# Nanobody edits against an HPt domain-containing protein

The target was an HPt domain-containing protein from Eubacteriales.

Target sequence: MQRTDRAAFGISDFYEAVGGDLDEVIDRLEDLDMVKENLLDFSEDTAYAELTENLRKNDSKDAFRAAHTLKGICYTFGIGRLGDSAAAICEELRRGAFPTGEMTERLTKEYDLVIRAIGRLRDGR

Starting nanobody sequence: DVQLQASGGGSVQAGGSLRLSCVASQNIYSLGIWGWYRQVPGSQRERVALISRRVTGYAGSVEGRFTISRDNAKNSIYLQMNNLKPEDSAVYYCRATIGGEYWGQGTQVTVSS

The two are predicted to dock like this:
């Protein structure tokens, strides 16, 4: 007997990879098929792209709206690390300041992590 | 915070139809899960229907009779209730999970035999 087939990458593996809490997400959202649907669609959401573009343009009002939206989506679906990076940017913008380069680098790194994990979830690998 | 306003309840005879509406105070085209729940006095709220972007789910007791839908342009979700039965009588609540859990005020549905 072969020692293992490579295990499929499922929703539990996704939350482990992004540092989220699957049990909390199930308790709040109640339907794992809908959670998976939303996770797979996450890369199509425009909040991240709008945030980065409006920060580049120094448009603090629209950057704040985008950061707030991204934070909300992340916390809804249990993507707490990316959510925290968006929340930090949201708070800076609420104070009338722009995020530091370190804050935007963190946002990009956390976003890339989530997008890669979504790709694995889509492929099952 | 999201504010939800439910409406469309009323009284109908068994076999009749009603359409419930729930309007959100902010854009609903983003990712999220929306739903309708109902409660009879003295009982727990029970799930009636859920909707996300493309997926819907129904309680067995309403499947085939109720249809949940959404209109992103109007920030609204709907519950079309056909072939109503007295056991469908309840207060109906809409719920949104978008960065938290939000509930609308209820709308009463009363179905007479």

All structures were computed rather than measured, so every binding effect drawn from them is a prediction.

## 1. L50Q+I98L

L50Q+I98L was predicted to leave the binder holding the target less tightly than the starting design, which remained the current lead. In CDR2, Q50 kept the leucine's contact with target M34 and added a hydrogen bond to the target L29 backbone. CDR3 position 98 only grazed target T76 either way, and binder L31 lost target F42. A polar amide may have suited the methionine less well than a hydrocarbon did.

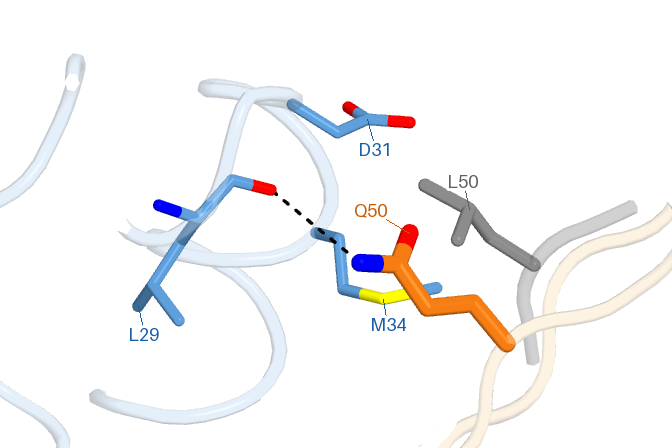
L50Q beside target L29, D31 and M34, with the old side chain gray, the new one orange and target residues blue. Here and below, any dashes link polar atoms that lie close in one sampled model; some don't hold up in repeat predictions, and the text doesn't count them.

## 2. G32P+I98D

Following G32P+I98D, predicted binding was reduced. CDR1 position 32 exchanged a backbone hydrogen bond to target N38 for packing against target G72, I73 and T76, while D98 stayed peripheral. The binder shifted, gaining contacts that included a salt bridge from its R53 to target D45. However, its L31 left target N38 and F42, and its I33 left target M34, losses that may have outweighed the gains.

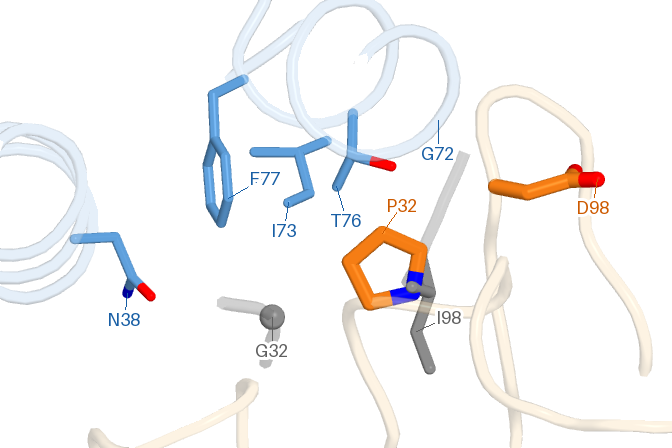
G32P+I98D with target N38, G72, I73, T76 and F77.

## 3. I51V+R95I

I51V+R95I made the binder a worse predicted partner for the target, and the mutant could not be placed reliably. Binder I51 had only brushed target M34, whereas CDR3 R95 had bonded to the target R28 backbone and paired with target E30. An isoleucine side chain can do neither, which plausibly explained the decline.

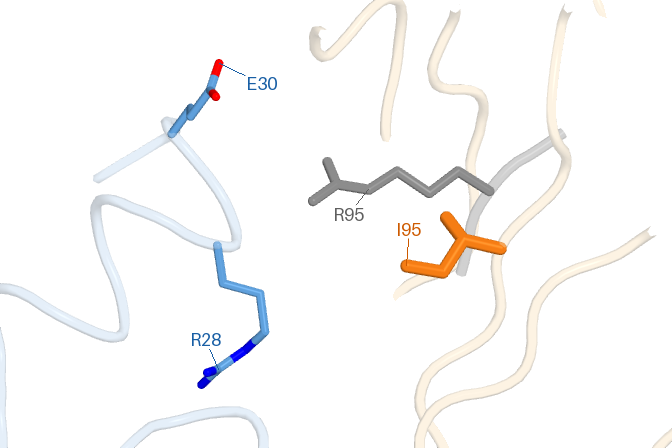
R95I with target R28 and E30.

## 4. S52K+R54T

The modelled grip of the S52K+R54T mutant loosened sharply, and no dependable pose emerged. In CDR2, S52 had touched target M34 and hydrogen-bonded to target E37, while R54 had formed salt bridges with target E37 and D41. The lysine apparently could not replace the arginine at this acidic patch.

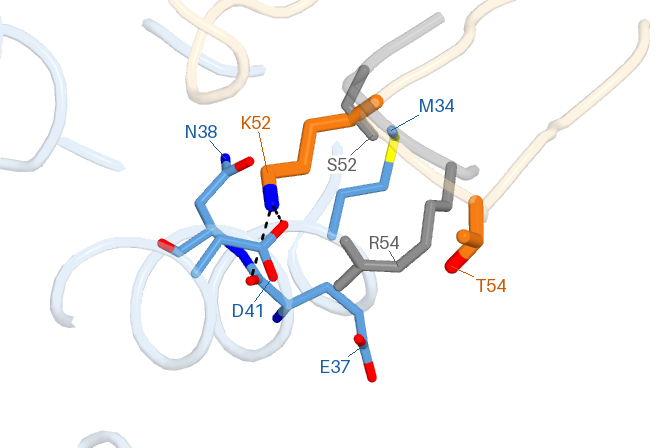
S52K+R54T with target M34, E37, N38 and D41.

## 5. S30D+V55I

In the S30D+V55I mutant, the predicted interaction was greatly strengthened, and it became the current lead. In CDR2, I55 retained the valine's packing against target M34 and E37 and also reached target D33. CDR1 position 30 went from skimming target D45 to skimming target N38. The larger aliphatic side chain may have covered the helix better, although neither edit was tested alone.

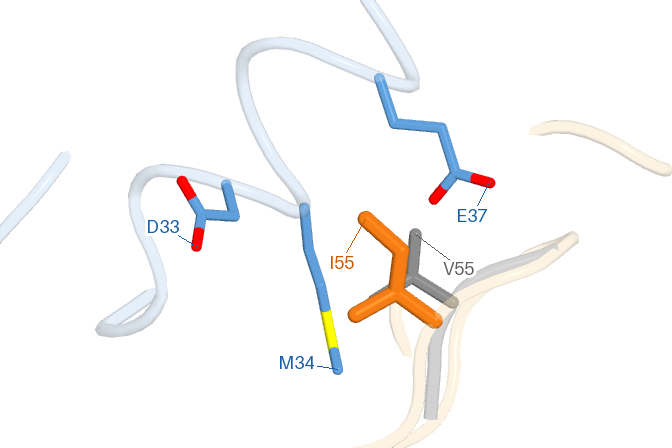
V55I with target D33, M34 and E37.

## 6. G32P+I33V+I98D

G32P+I33V+I98D was predicted to tighten binding and was carried forward. The binder shifted, with P32 lying against target G72, I73 and T76 in place of the glycine's bond to target N38. V33 kept target L29 and traded target M34 for T76 and F77, while position 98 gave up packing on target I73. Binder R47 gained a salt bridge to target D31 and binder S52 a hydrogen bond to target N38, as binder L31 left target N38, D41 and D45.

Because G32P+I98D had been unfavorable earlier, its effect seemed to depend on I33V, the S30D+V55I background, or both.

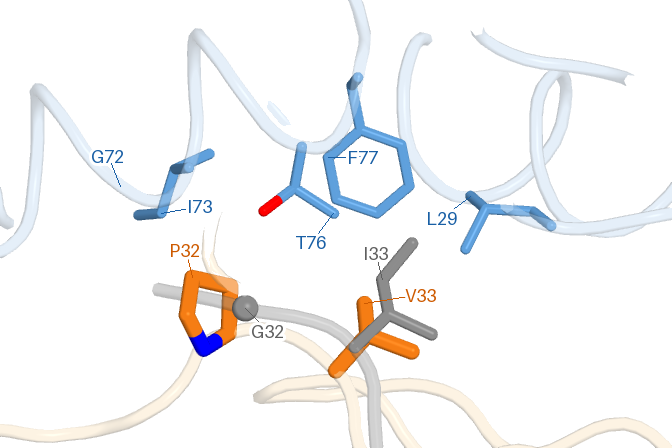
G32P+I33V with target L29, G72, I73, T76 and F77, the old binder overlaid on the new pose.

## 7. D30Q+I55D+D98E

Following D30Q+I55D+D98E, predicted binding fell far below that of the current lead, with no reliable placement. Of the replaced residues, only I55 had made substantial contact, against target E37, N38 and D41. An aspartate there would probably be repelled by the nearby carboxylates.

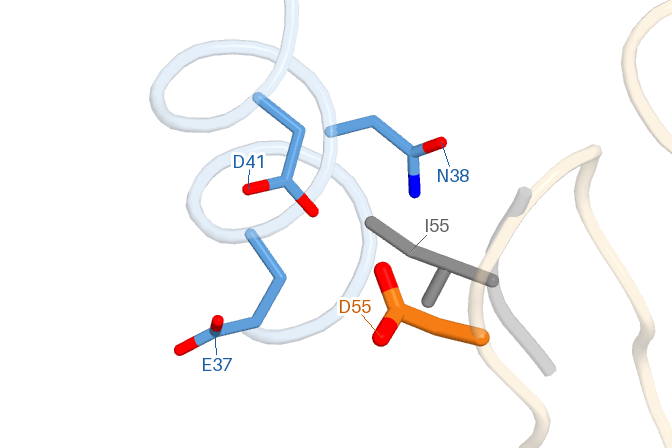
I55D with target E37, N38 and D41.

## 8. D98S+G99R

D98S+G99R made the nanobody bind much worse in the model. S98 gained a backbone hydrogen bond to target R28, and binder D30 bonded to target H68. However, R99 lost the glycine's backbone bond to target T76 and scarcely reached target R28 and Y75. Binder P32 and R54 also lost packing on target I73 and D41, respectively. This part of CDR3 may have needed glycine's small size or flexibility.

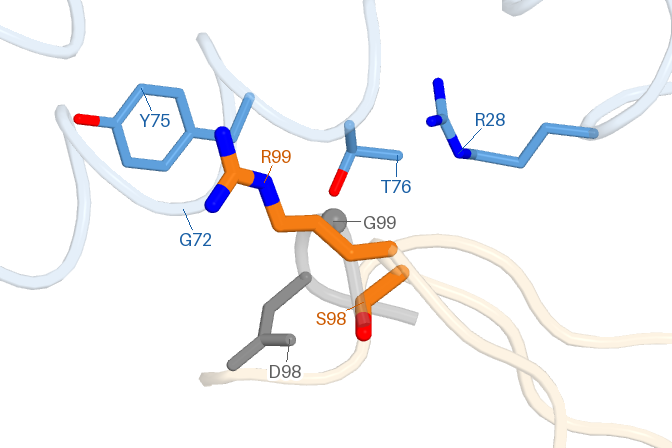
D98S+G99R with target R28, G72, Y75 and T76.

## 9. L50V+I55L

The predicted grip of the L50V+I55L mutant tightened, making it the current lead. V50 still rested on target M34, and L55 kept target E37 and N38 while releasing D41. Elsewhere, binder D30 formed a salt bridge with target R65, binder V33 reached target M34, and framework Y37 hydrogen-bonded to target E30, although binder R47 lost packing on target D31. The benefit may therefore have come from better seating of the wider interface.

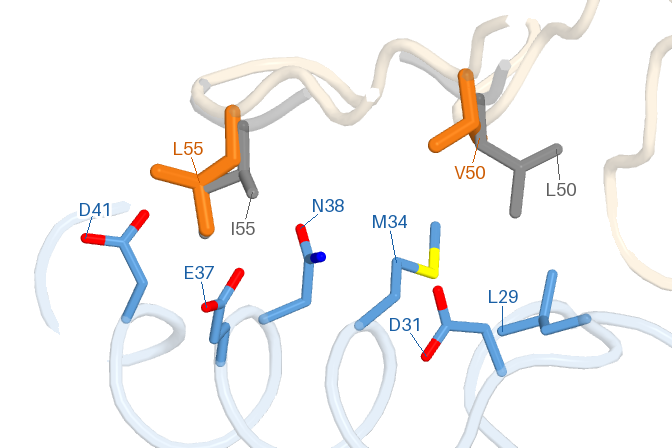
L50V+I55L with target M34, E37, N38 and D41.

## 10. Y29D+P32I+L55V

In the Y29D+P32I+L55V mutant, the computed interaction was greatly weakened. I32 added target F77 and V55 added target D41, but D29 lost the tyrosine's packing on target H68 and only grazed target R65. Binder D30, Y37 and R47 also lost polar links to target R65, E30 and L29, respectively. The added packing apparently did not compensate.

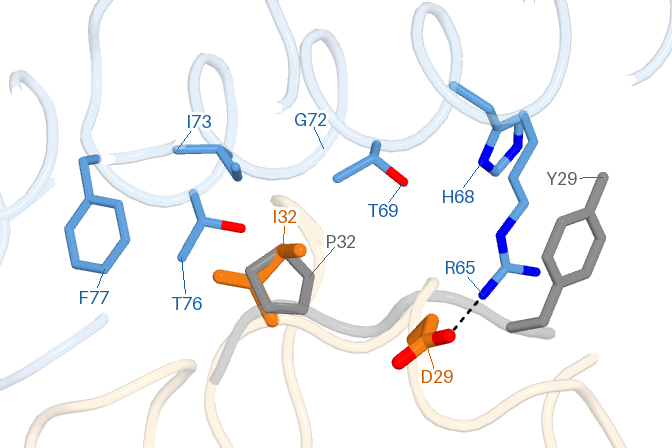
Y29D+P32I with target R65, H68, I73, T76 and F77.

## 11. D30Q+R95E

D30Q+R95E was expected to leave the binder far less tightly bound, and its pose was uncertain. Q30 lacked the charge that had paired with target R65. E95 replaced the arginine bonded to the target R28 backbone and probably brought negative charge near target E30. Either edit could have been responsible.

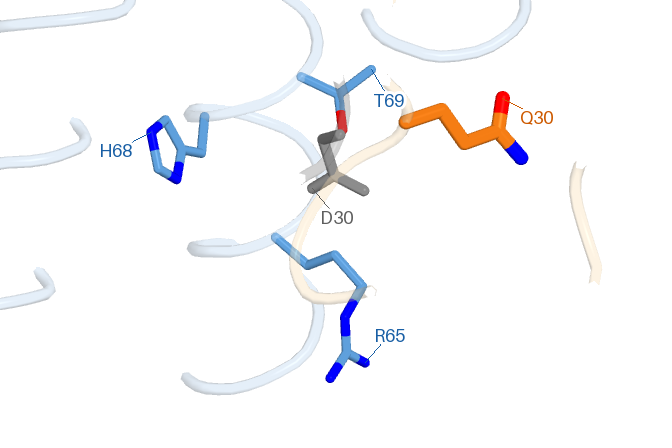
D30Q with target R65, H68 and T69.

## 12. P32Q+R95W+D98E

Following P32Q+R95W+D98E, modelled binding was strongly reduced. Q32 merely brushed target G72, I73 and T76, where proline had packed, and E98 remained marginal. W95 lay against target R28 and L29 but lost the arginine's hydrogen bond. Binder D30, Y37 and R53 also lost contacts with target R65, E30 and I73, respectively. Aromatic bulk seemed not to make up for these losses.

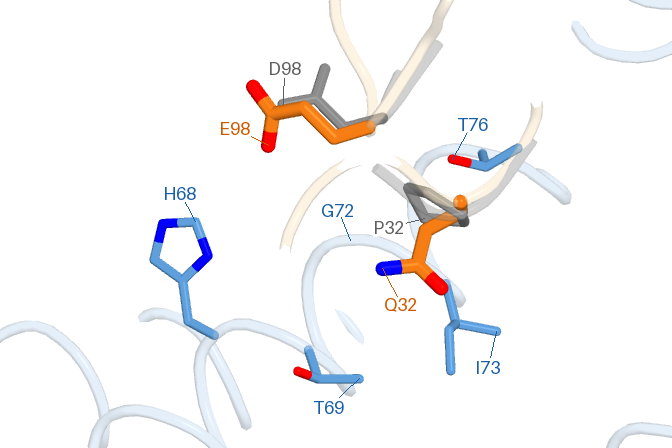
P32Q+D98E with target H68, G72, I73 and T76.

## 13. R53K+G99D

R53K+G99D made predicted binding much worse and gave no trustworthy pose. CDR2 R53 had paired with target D45 and leaned on target I73, while the G99 backbone had bonded to target R28 and T76. Lysine preserved the charge, so the cost may have lain in losing arginine's shape or in adding a side chain at position 99.

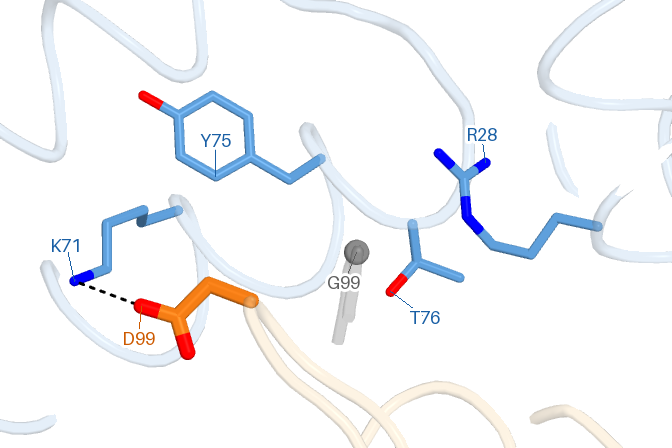
G99D with target R28, K71, Y75 and T76.

## 14. L55T+T97S

The computed grip of the L55T+T97S mutant loosened greatly. T55 contacted target D41 instead of E37 and N38, and CDR3 S97 lost the threonine's packing on target R28, only skimming target T76. Binder R47 regained packing on target D31, but binder Y29, P32 and V33 lost target H68, T76 and M34, respectively. The smaller, more polar side chains may have unsettled CDR1 indirectly.

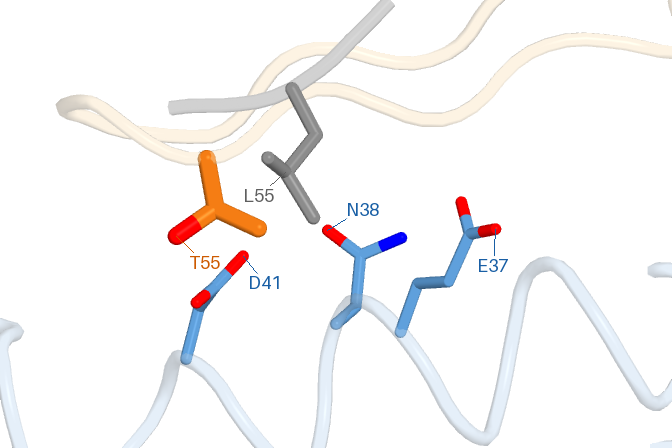
L55T with target E37, N38 and D41.

## 15. Y29E+T97S+G99Q

In the Y29E+T97S+G99Q mutant, the predicted interaction was severely weakened, and the binder's position was unresolved. The edits removed the ring that had met target H68, trimmed the side chain against target R28, and replaced the glycine bonded to target R28 and T76. Their separate effects could not be distinguished.

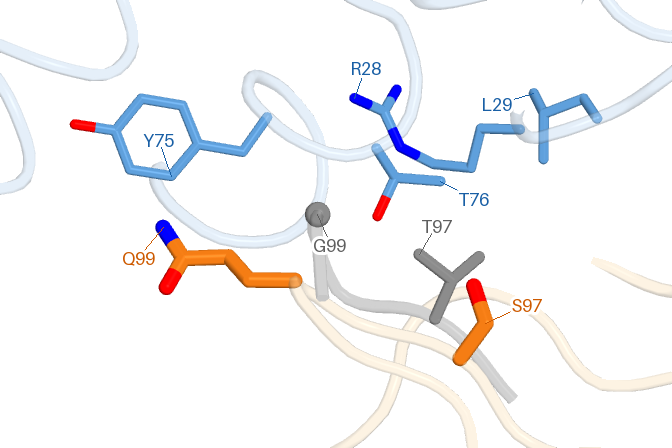
T97S+G99Q with target R28, L29, Y75 and T76.

## 16. R53P+L55I+D98Q

R53P+L55I+D98Q was predicted to leave binding far looser, without a reliable pose. Isoleucine had served at position 55 in earlier leads, and D98 had made little contact. R53P was thus the likeliest cause, since proline cannot pair with target D45 and might distort CDR2.

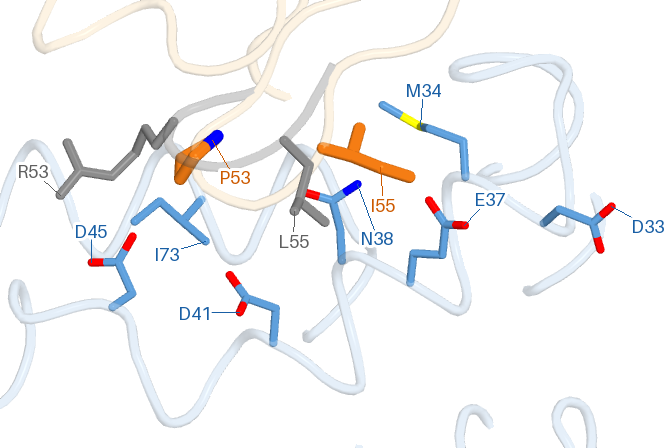
R53P+L55I with target E37, N38, D41, D45 and I73, the mutant overlaid on the earlier design's pose.

## 17. Y29N+P32L

Following Y29N+P32L, computed binding dropped steeply, and no convincing arrangement was found. N29 lacked the aromatic ring that had rested on target H68. L32 lacked proline's compact, rigid shape, which may have fitted the surface at target G72, I73 and T76.

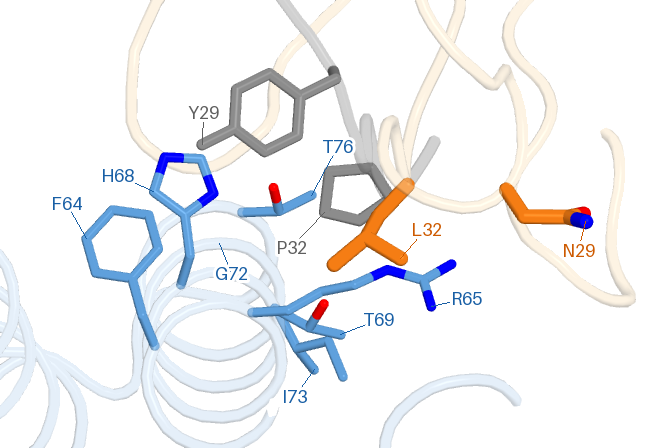
Y29N+P32L with target H68, G72, I73 and T76.

## 18. S52G+L55Y+T97L

S52G+L55Y+T97L made the binder a much poorer predicted partner. G52 lost the serine's hydrogen bond to target N38, and Y55 kept target N38 but not E37. L97 held target R28 and added T76, and binder R47 packed against target D31. Meanwhile, binder P32 and V33 lost target T76, and binder D30 lost target R65. The larger L97 may have displaced CDR1.

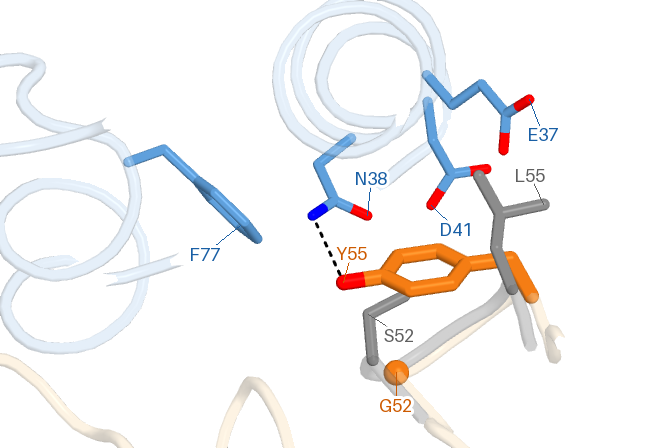
S52G+L55Y with target E37, N38, D41 and F77.

## 19. Y29H+D30N

The predicted grip of the Y29H+D30N mutant loosened. H29 made no lasting contact where tyrosine had met target H68. Neutral N30 lost the salt bridge to target R65 and only grazed target T69. Renewed packing of binder R47 on target D31 apparently did not offset these losses.

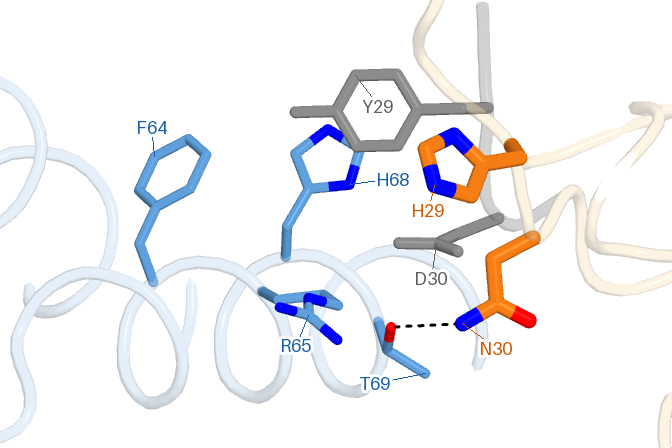
Y29H+D30N with target F64, R65, H68 and T69.

## Final design and target preferences

Mutant 9 was the best design, with far stronger predicted binding than the start and a confidently modelled interface. It carried S30D+G32P+I33V+L50V+V55L+I98D, accumulated through mutants 5, 6 and 9.

Final sequence: DVQLQASGGGSVQAGGSLRLSCVASQNIYDLPVWGWYRQVPGSQRERVAVISRRLTGYAGSVEGRFTISRDNAKNSIYLQMNNLKPEDSAVYYCRATDGGEYWGQGTQVTVSS

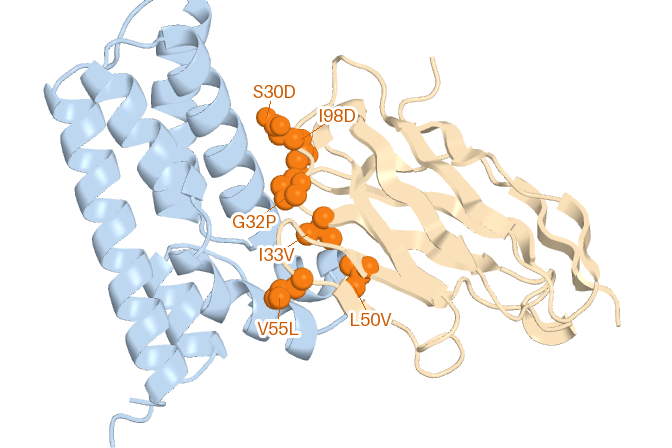
The final complex, with the target pale blue, the binder pale orange and side chains that differ from the start as orange spheres.

Because edits always came in groups, preferences at single positions were inferred. In CDR1, the predictions favored aromatic Y29 against target H68 and acidic D30 opposite target R65. They also favored compact P32 and V33 together over target L29, M34, G72, I73, T76 and F77. In CDR2, they favored aliphatic V50 on target M34, aliphatic L55 on target E37 and N38, a small hydroxyl at 52 for target N38, and arginines at 53 and 54 facing target D45 and D41. Binder R95, T97 and G99 held target R28, with G99 also bonding to target T76, while framework Y37 and R47 engaged target E30 and D31.

The predictions disfavored mutants that replaced binder Y29, T97, G99 or the arginines at 53, 54 and 95, or that put an acidic, polar or aromatic residue at 55. New packing generally did not pay when established contacts were lost elsewhere.